# Designing a nanobody against an XRE family regulator

The target is an XRE family transcriptional regulator from Methylobacterium.

Target sequence: MITLTRPVFTPQDLQEVLRVRIEEAGSARVAAAALSVSAAYMLDVRHGRRPASRRLLAALGLELAIVPVEPMEGARHVA

Starting nanobody, numbered sequentially: DVQLVESGGGLVQPGGSLRLSCAASESIFPLLTMAWYRQGPGEQRELVAVITSSGSTDYADSVKGRFTISRDNAKNMVYLLMSNLRPEDTAVYYCNRKNGRPWGQGTQVTVSS

Here is the predicted structure of the unmutated complex.
């Protein structure tokens, strides 16, 4: 049996990645240049003001994915 | 809270090899730049090796050709394969994301005859 697992990340995970990338680089300007985006755009995505473009995701080695939703709590379990 | 657990250190003779492991408990681990640092007796902590999320690596001049950093993103692991060890490699080795805090406890490597 072969199980292939790819990690899936939320938009909040992406915001945290961008925060960490800014910290690694020492500034938003340097971090944004490394990803070939403007600092203003990067900060907007970092703070949840704008969605990440497909280009930004690709620069981070990411792509959009369709994932199953979690079952609703009341649909499967009775408290 | 990010937790980093280094392991694999020990006592080894000059010319020997060791493989250090680092377990990370961060959900975004596959997207982080990870690094190994070391601190020898009476010395400042120094960067030893770096690996980006895409797998690009860089090394301190003192360890080039002898040490290999690698990662397993499925297991949230970082490794340091140390070959041809020398007494001056004696140090506590630490794993972290680049420029990250806090530090773990590290793992002691002692190279002595």
């Amino acid at each position: 049996m072969i199980t292939l697992t790819r990690p899936v990340f939320t938009p909040q995970d992406l915001q945290e990645v961008l925060r960490v990338r800014i910290e690694e680089a020492g500034s938003a300007r340097v971090a944004a240049a490394a990803l070939s985006v403007s600092a203003a755009y990067m900060l907007d995505v970092r703070h949840g003001r704008r969605p990440a473009s497909r280009r930004l995701l690709a620069a981070l080695g990411l792509e959009l994915a369709i994932v199953p939703v979690e079952p609703m709590e009341g649909a499967r379990h009775v408290a | 809270d990010v937790q980093l657990v280094e392991s694999g250190g020990g006592l080894v003779q000059p010319g020997g090899s060791l493989r250090l492991s680092c377990a990370a408990s961060e959900s975004i681990f596959p997207l982080l730049t990870m690094a190994w640092y070391r601190q020898g007796p009476g010395e400042q902590r120094e960067l030893v090796a770096v690996i980006t999320s895409s797998g690009s690596t860089d090394y301190a001049d003192s360890v080039k050709g002898r040490f290999t950093i690698s990662r397993d993103n499925a297991k949230n692991m970082v490794y340091l394969l140390m070959s041809n060890l020398r007494p001056e490699d004696t140090a506590v080795y630490y794993c972290n994301r680049k420029n990250g805090r806090p530090w773990g406890q590290g793992t002691q490597v002692t190279v002595s005859s």

All structures here are computed, and each mutation's effect is judged from the predicted interface rather than measured.

## Ile28Val, Leu31Ile, Ser53Glu

In the nanobody's CDR1, Ile28 rests on the target's Asp13, Glu16 and Val17, and Leu31 on its Phe9, Val17 and Leu62. Ser53, in CDR2, grazes the target's Arg21. Computed binding drops sharply, and no reliable complex emerges. These conservative CDR1 swaps may spoil a close fit.

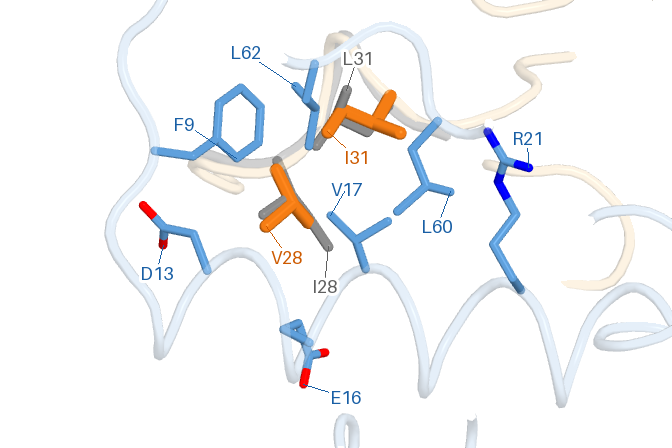
Leu31Ile and Ile28Val near the target's Phe9 and Val17, with old side chains gray, new ones orange and target residues blue. Only one of the repeated predictions is pictured each time, with dashes for its possible hydrogen bonds; the text follows the consensus of the predictions, so the two can differ.

## Ser27Lys, Leu31Gln, Leu32Phe

Ser27 skims the target's Phe9 and Asp13, Leu31 covers Phe9, Val17 and Leu62, and Leu32 meets Val20. The prediction is essentially unchanged. Lys27 forms a salt bridge with the target's Asp13, and Gln31 hydrogen-bonds to Arg21 and the Leu60 backbone. Lost nonpolar contacts, including Leu62, may offset these gains.

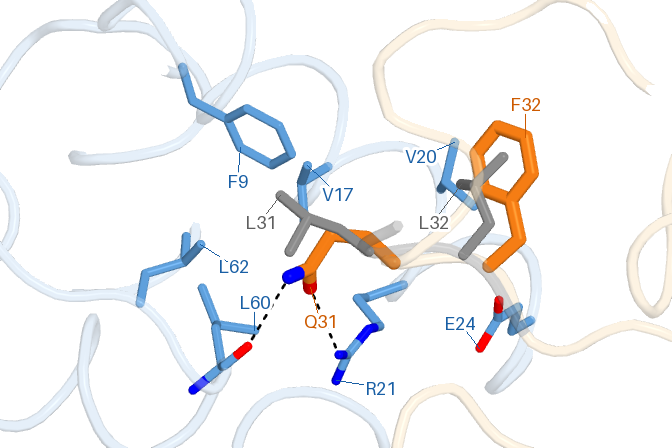
Leu31Gln and Leu32Phe beside the target's Phe9, Val20 and Arg21.

## Leu31Val, Leu32Val, Ser53Glu

The two leucines span the target's Phe9, Val17, Val20 and Leu62, with Ser53 near its Arg21. This design comes out behind in the prediction, its placement uncertain. Valine may be too short for that greasy surface.

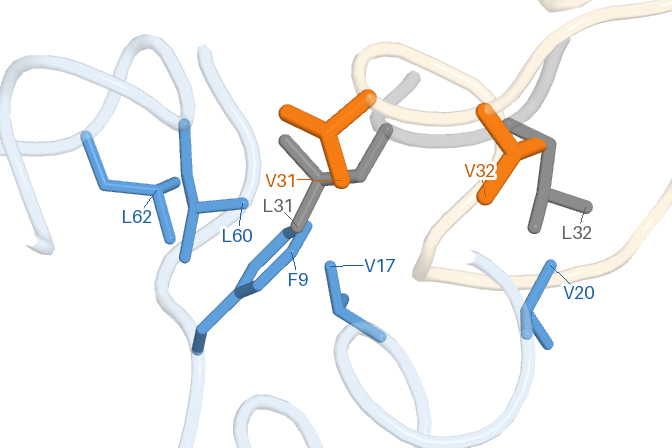
Leu31Val and Leu32Val with the target's Phe9, Val17 and Val20.

## Leu32Phe, Arg97Lys, Asn99His

Leu32 and CDR3's Arg97 both touch the target's Val20. Arg97 also pairs with its Glu23, while Asn99 bonds to its Glu24 backbone. Binding becomes much less likely, by the model, which finds no dependable arrangement. Phe32 appeared earlier without a net cost, so suspicion falls on CDR3.

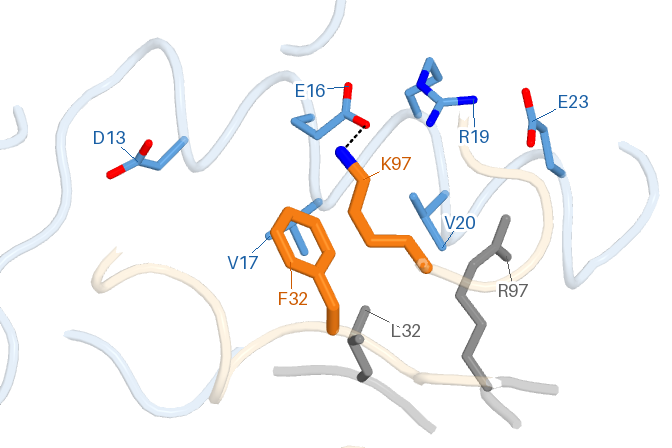
Leu32Phe and Arg97Lys near the target's Val20 and Glu23.

## Ile28Phe, Pro30Glu, Leu32Val

Ile28 and Leu32 lie along the target helix from Asp13 to Val20, and Pro30 meets the target's Pro7 and Phe9. The mutations are expected to reduce affinity. The modelled complex is too uncertain to interpret, though glutamate seems ill suited to Pro30's nonpolar partners.

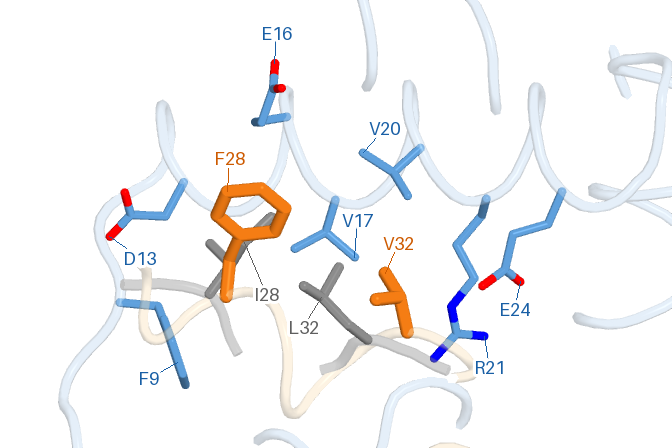
Ile28Phe and Leu32Val along the target's Asp13, Val17 and Val20.

## Ser54Gly, Lys98Arg, Asn99Lys

Ser54 has no lasting target contact, Lys98 brushes the target's Glu24, and Asn99 bonds to that residue's backbone. Computed binding goes up, and this becomes the parent sequence. Arg98 bonds to the target's Glu24 backbone, Lys99 to the Glu23 and Glu24 backbones, and Arg97 gains a salt bridge with Glu24. Long, positive side chains plausibly suit this acidic helix end.

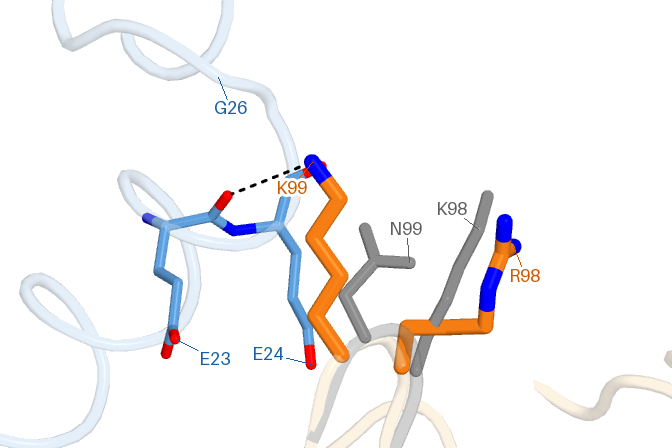
Asn99Lys and Lys98Arg at the target's Glu23 and Glu24.

## Leu31Val, Ser53Trp, Lys99Val

Leu31 sits against the target's Phe9, Val17 and Leu62, Ser53 borders Arg21, and Lys99 bonds to Glu23 and Glu24. The design falls far behind in the prediction. Trp53 adds contact with the target's Arg21, Leu60 and Gly61, but Val31 misses Leu62, Val99 loses the hydrogen bonds, and Arg97 trades Glu23 for Glu16. The added bulk apparently cannot compensate.

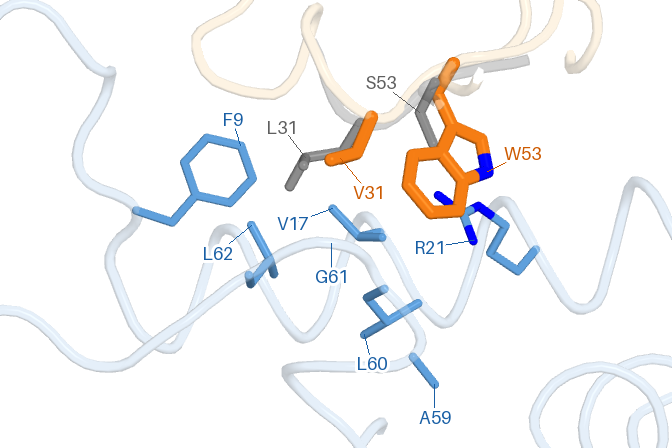
Leu31Val and Ser53Trp near the target's Arg21, Leu60 and Leu62.

## Leu31Met, Leu32Trp, Thr33Asn

The leucines cover the target's nonpolar patch around Val17 and Val20, while Thr33 just reaches its Glu24. Computed binding goes down. Met31 and Trp32 touch more of the target and Asn33 bonds to its Glu24, yet Ile28 loses Val17 and Arg97 loses its Glu24 salt bridge. Larger residues may displace their neighbors.

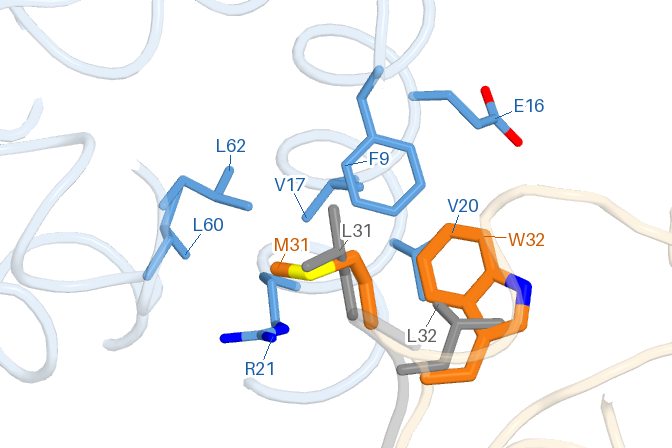
Leu31Met and Leu32Trp over the target's Val17, Val20 and Leu60.

## Met34Arg, Arg98Lys, Lys99Asn

Met34 has no steady target partner, whereas Arg98 and Lys99 grip the target backbone at Glu23 and Glu24. A large loss of affinity is expected. The restored Lys98 and Asn99 only graze the target, and Arg97's bridge to its Glu24 disappears. This supports the value of the Arg98 and Lys99 pair, though Arg34 could contribute to the loss.

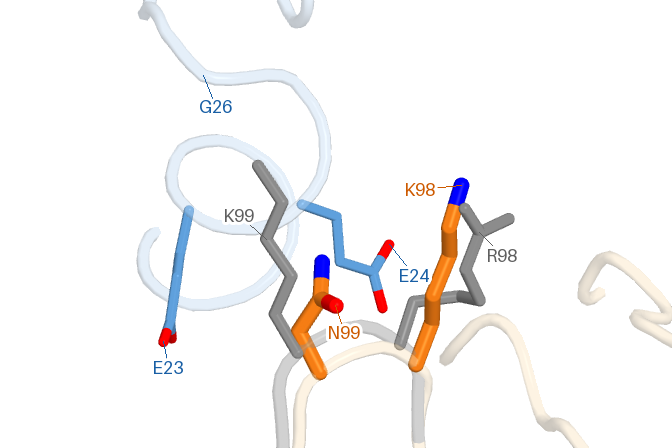
Lys99Asn and Arg98Lys beside the target's Glu23 and Glu24.

## Pro30Ile, Gly54Ser, Thr57Ala

Pro30 leans on the target's Pro7 and Phe9, while Gly54 and Thr57 make no consistent contact. Computed binding holds level, and the parent sequence stays. Ile30 keeps both partners, and Ser54 and Ala57 remain unengaged. Gly54 therefore probably mattered little in the earlier gain.

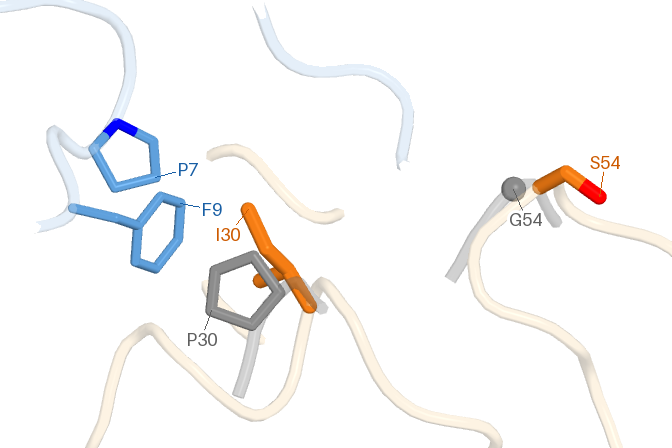
Pro30Ile and Gly54Ser, shown with the target's Pro7 and Phe9.

## Ser27Ala, Pro30Ile, Ser53Asp

Ser27 lightly touches the target's Phe9, Asp13 and Arg76, Pro30 meets Pro7 and Phe9, and Ser53 skirts Arg21. The design comes out ahead in the prediction and is the new parent sequence. Ala27 settles against the target's Pro7 and Phe9, Ile30 keeps Phe9, and Asp53 forms a salt bridge with Arg21. That charge pair and the nonpolar fit at 27 are both plausible causes.

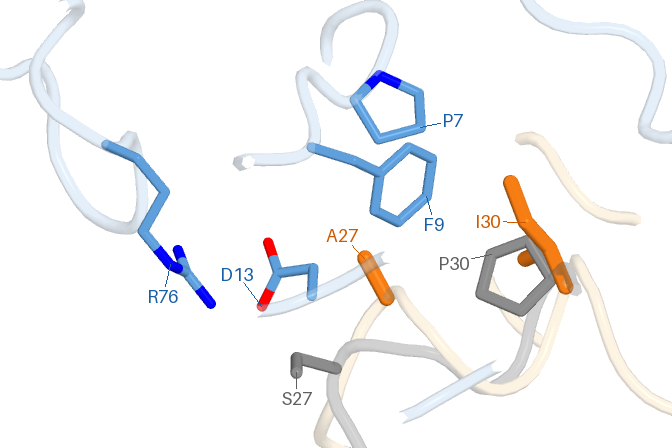
Ser27Ala and Pro30Ile around the target's Pro7 and Phe9.

## Ile28Phe, Leu32Gly, Arg98Lys

Ile28 contacts the target's Phe9, Asp13 and Val17, Leu32 covers Val17 and Val20, and Arg98 holds Glu24. By the model, this design is far less likely to bind, and its position is unresolved. Glycine removes a nonpolar side chain, while Phe28 and Lys98 each recur from earlier predicted losses.

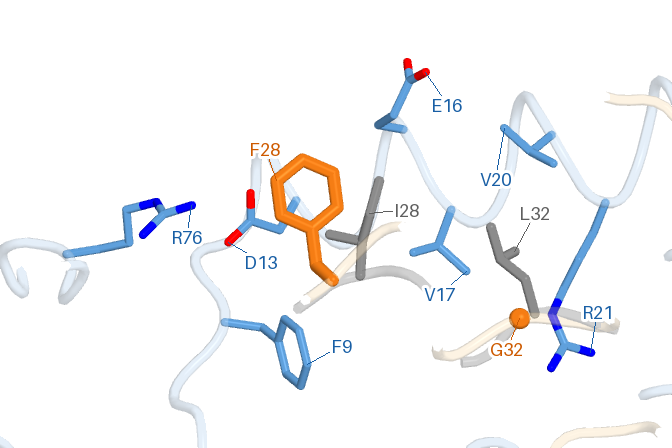
Ile28Phe and Leu32Gly, overlaid on the parent's pose, near the target's Val17 and Val20.

## Ile28Tyr, Ile30Met, Asp53Trp

Both isoleucines touch the target's Phe9, and Asp53 pairs with its Arg21. Computed binding falls steeply. Tyr28 and Met30 retain the old contacts, but Trp53 merely rests against the target's Arg21. The missing salt bridge is a likely cost, and tyrosine may fit poorly despite its contacts.

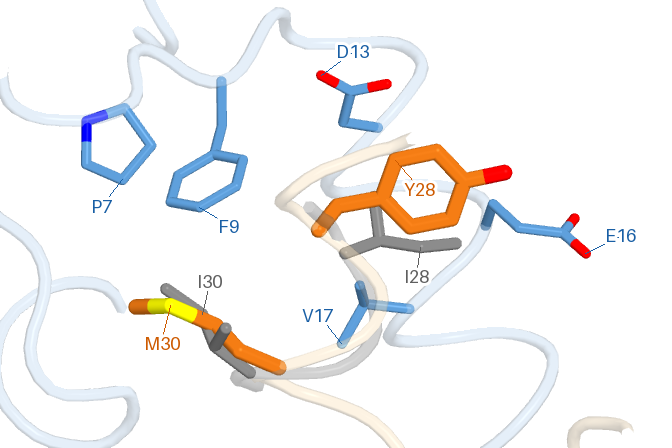
Ile28Tyr and Ile30Met by the target's Phe9, Asp13 and Val17.

## Ala27Gly, Leu31Ile, Arg97His

Ala27 and Leu31 share the target's Phe9, and Arg97 bridges to its Glu23 and Glu24. The prediction puts this design far behind, with no trustworthy binding geometry. Histidine is shorter than arginine and mostly neutral, so it probably cannot sustain those bridges.

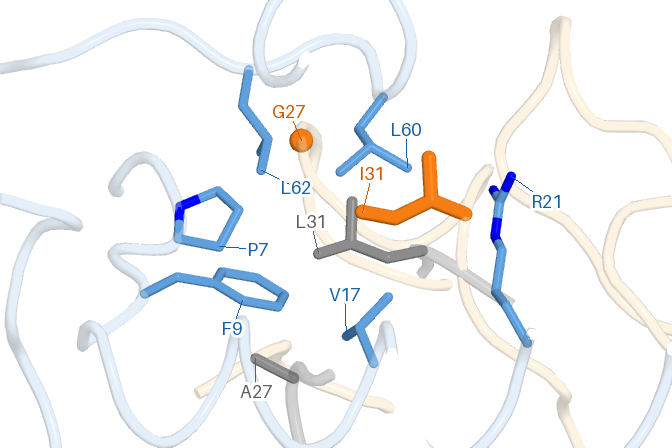
Leu31Ile and Ala27Gly near the target's Pro7, Phe9 and Leu62.

## Leu32Trp, Arg97Trp, Lys99Arg

Leu32 lies on the target's Val17 and Val20, while Arg97 and Lys99 engage its acidic helix end. Affinity is expected to drop greatly, and the model cannot place the nanobody with confidence. Trp97 gives up a positive charge, and two tryptophans may crowd the target's Val20.

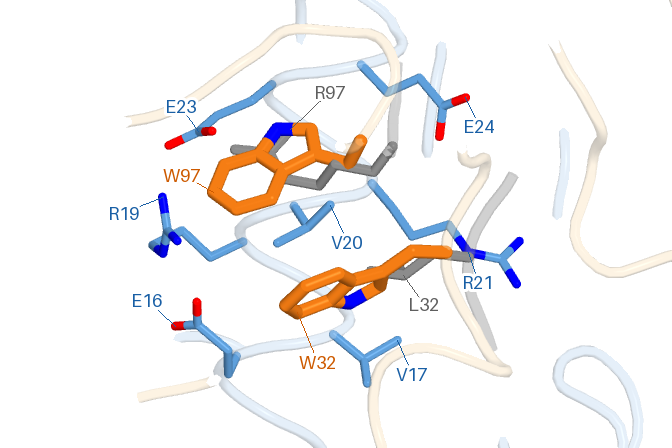
Arg97Trp and Leu32Trp around the target's Val20, Glu23 and Glu24.

## Ala27Thr, Leu32Tyr, Met34Arg

Ala27 touches the target's Pro7 and Phe9, Leu32 its Val17 and Val20, and Met34 nothing consistently. The model rates this design more likely to bind, making it the parent sequence. Thr27 and Tyr32 keep the same partners, and Arg34 stays unengaged. A snugger fit is possible, but the contacts do not explain the gain.

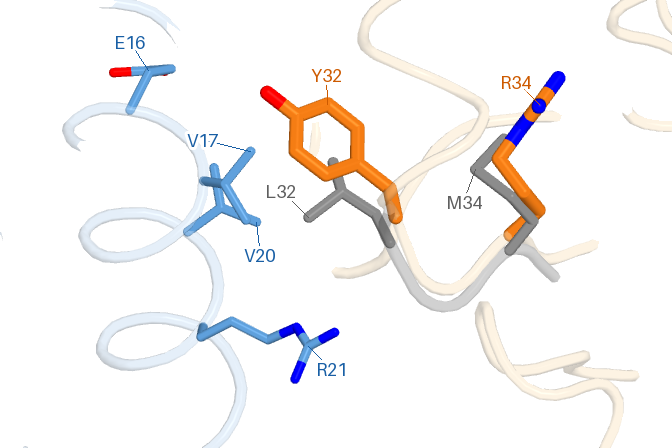
Leu32Tyr and Met34Arg, with the target's Val17 and Val20.

## Thr27Val, Ile28Thr, Tyr32Lys

Thr27 meets the target's Pro7 and Phe9, while Ile28 and Tyr32 share its Val17. Computed binding goes down substantially. Val27 keeps its contacts and Lys32 pairs with the target's Glu16, but Lys32 leaves Val17 and Arg98 loses its bond to Glu24. With the smaller, polar Thr28, the helix probably loses too much nonpolar cover.

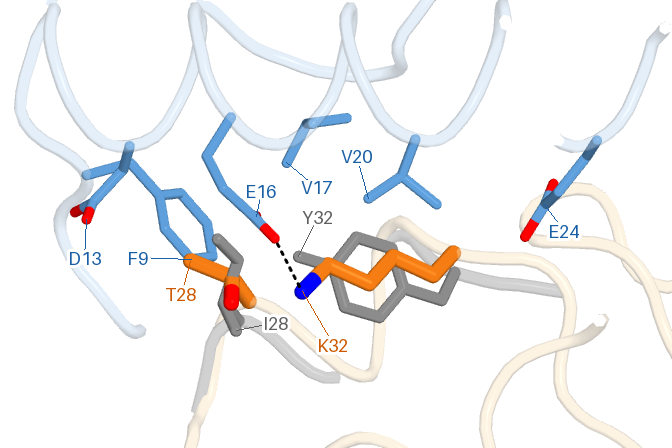
Ile28Thr and Tyr32Lys along the target's Glu16, Val17 and Val20.

## Leu31Val, Tyr32His, Thr33Gly

Leu31 and Tyr32 cover the target's Phe9, Val17, Val20 and Leu62, and Thr33 brushes its Glu24. This design lands far behind in the prediction, without a credible complex. Smaller side chains may leave the patch exposed, and glycine may loosen CDR1.

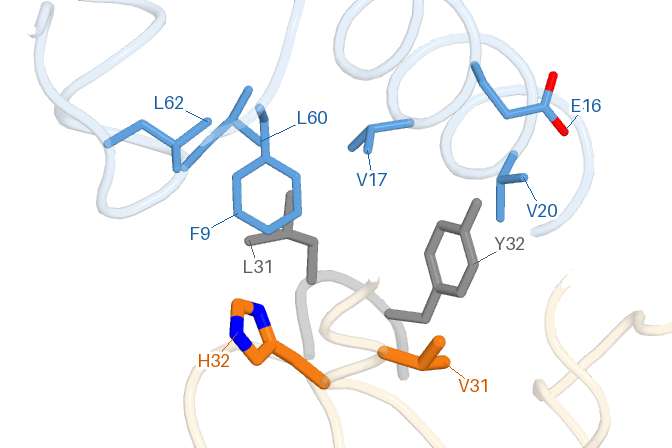
Leu31Val and Tyr32His, overlaid on the parent's pose, near the target's Phe9, Val17 and Val20.

## What this target wants

The best design carries Ser27Thr, Pro30Ile, Leu32Tyr, Met34Arg, Ser53Asp, Ser54Gly, Lys98Arg and Asn99Lys. Its modelled interface is confident, and it comes out far ahead of the start in the prediction.

Final sequence: DVQLVESGGGLVQPGGSLRLSCAASETIFILYTRAWYRQGPGEQRELVAVITDGGSTDYADSVKGRFTISRDNAKNMVYLLMSNLRPEDTAVYYCNRRKGRPWGQGTQVTVSS

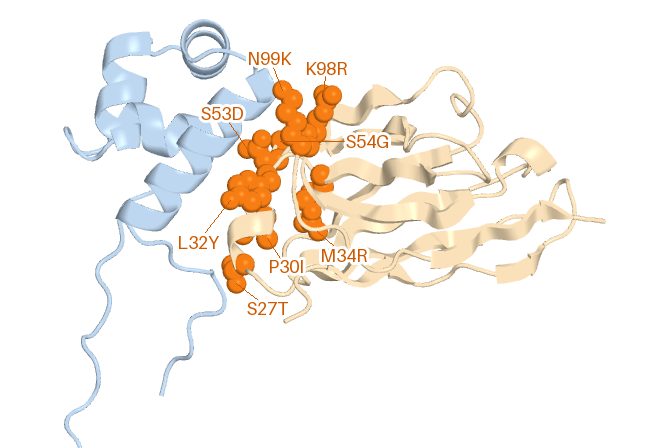
The final complex, with the target pale blue, the nanobody pale orange and side chains that differ from the start as orange spheres.

The predictions favor a largely nonpolar CDR1 over the target's Pro7, Phe9, Val17, Val20 and Leu62. That means alanine or threonine at nanobody position 27, isoleucine at 28, proline or isoleucine at 30, leucine at 31, and tyrosine or leucine at 32. They also favor complementary charges, with the nanobody's Asp53 facing the target's Arg21, and its Arg97, Arg98 and Lys99 meeting the target's Glu23 and Glu24.

Because mutations came in groups, individual blame is uncertain. Still, computed binding fell in every design that replaced Ile28 or Arg97, put valine or isoleucine at 31, put valine, glycine or tryptophan at 32, or put glutamate or tryptophan at 53. The model favors side chains that fit these sites and preserve their neighbors' contacts over ones that simply touch more of the target.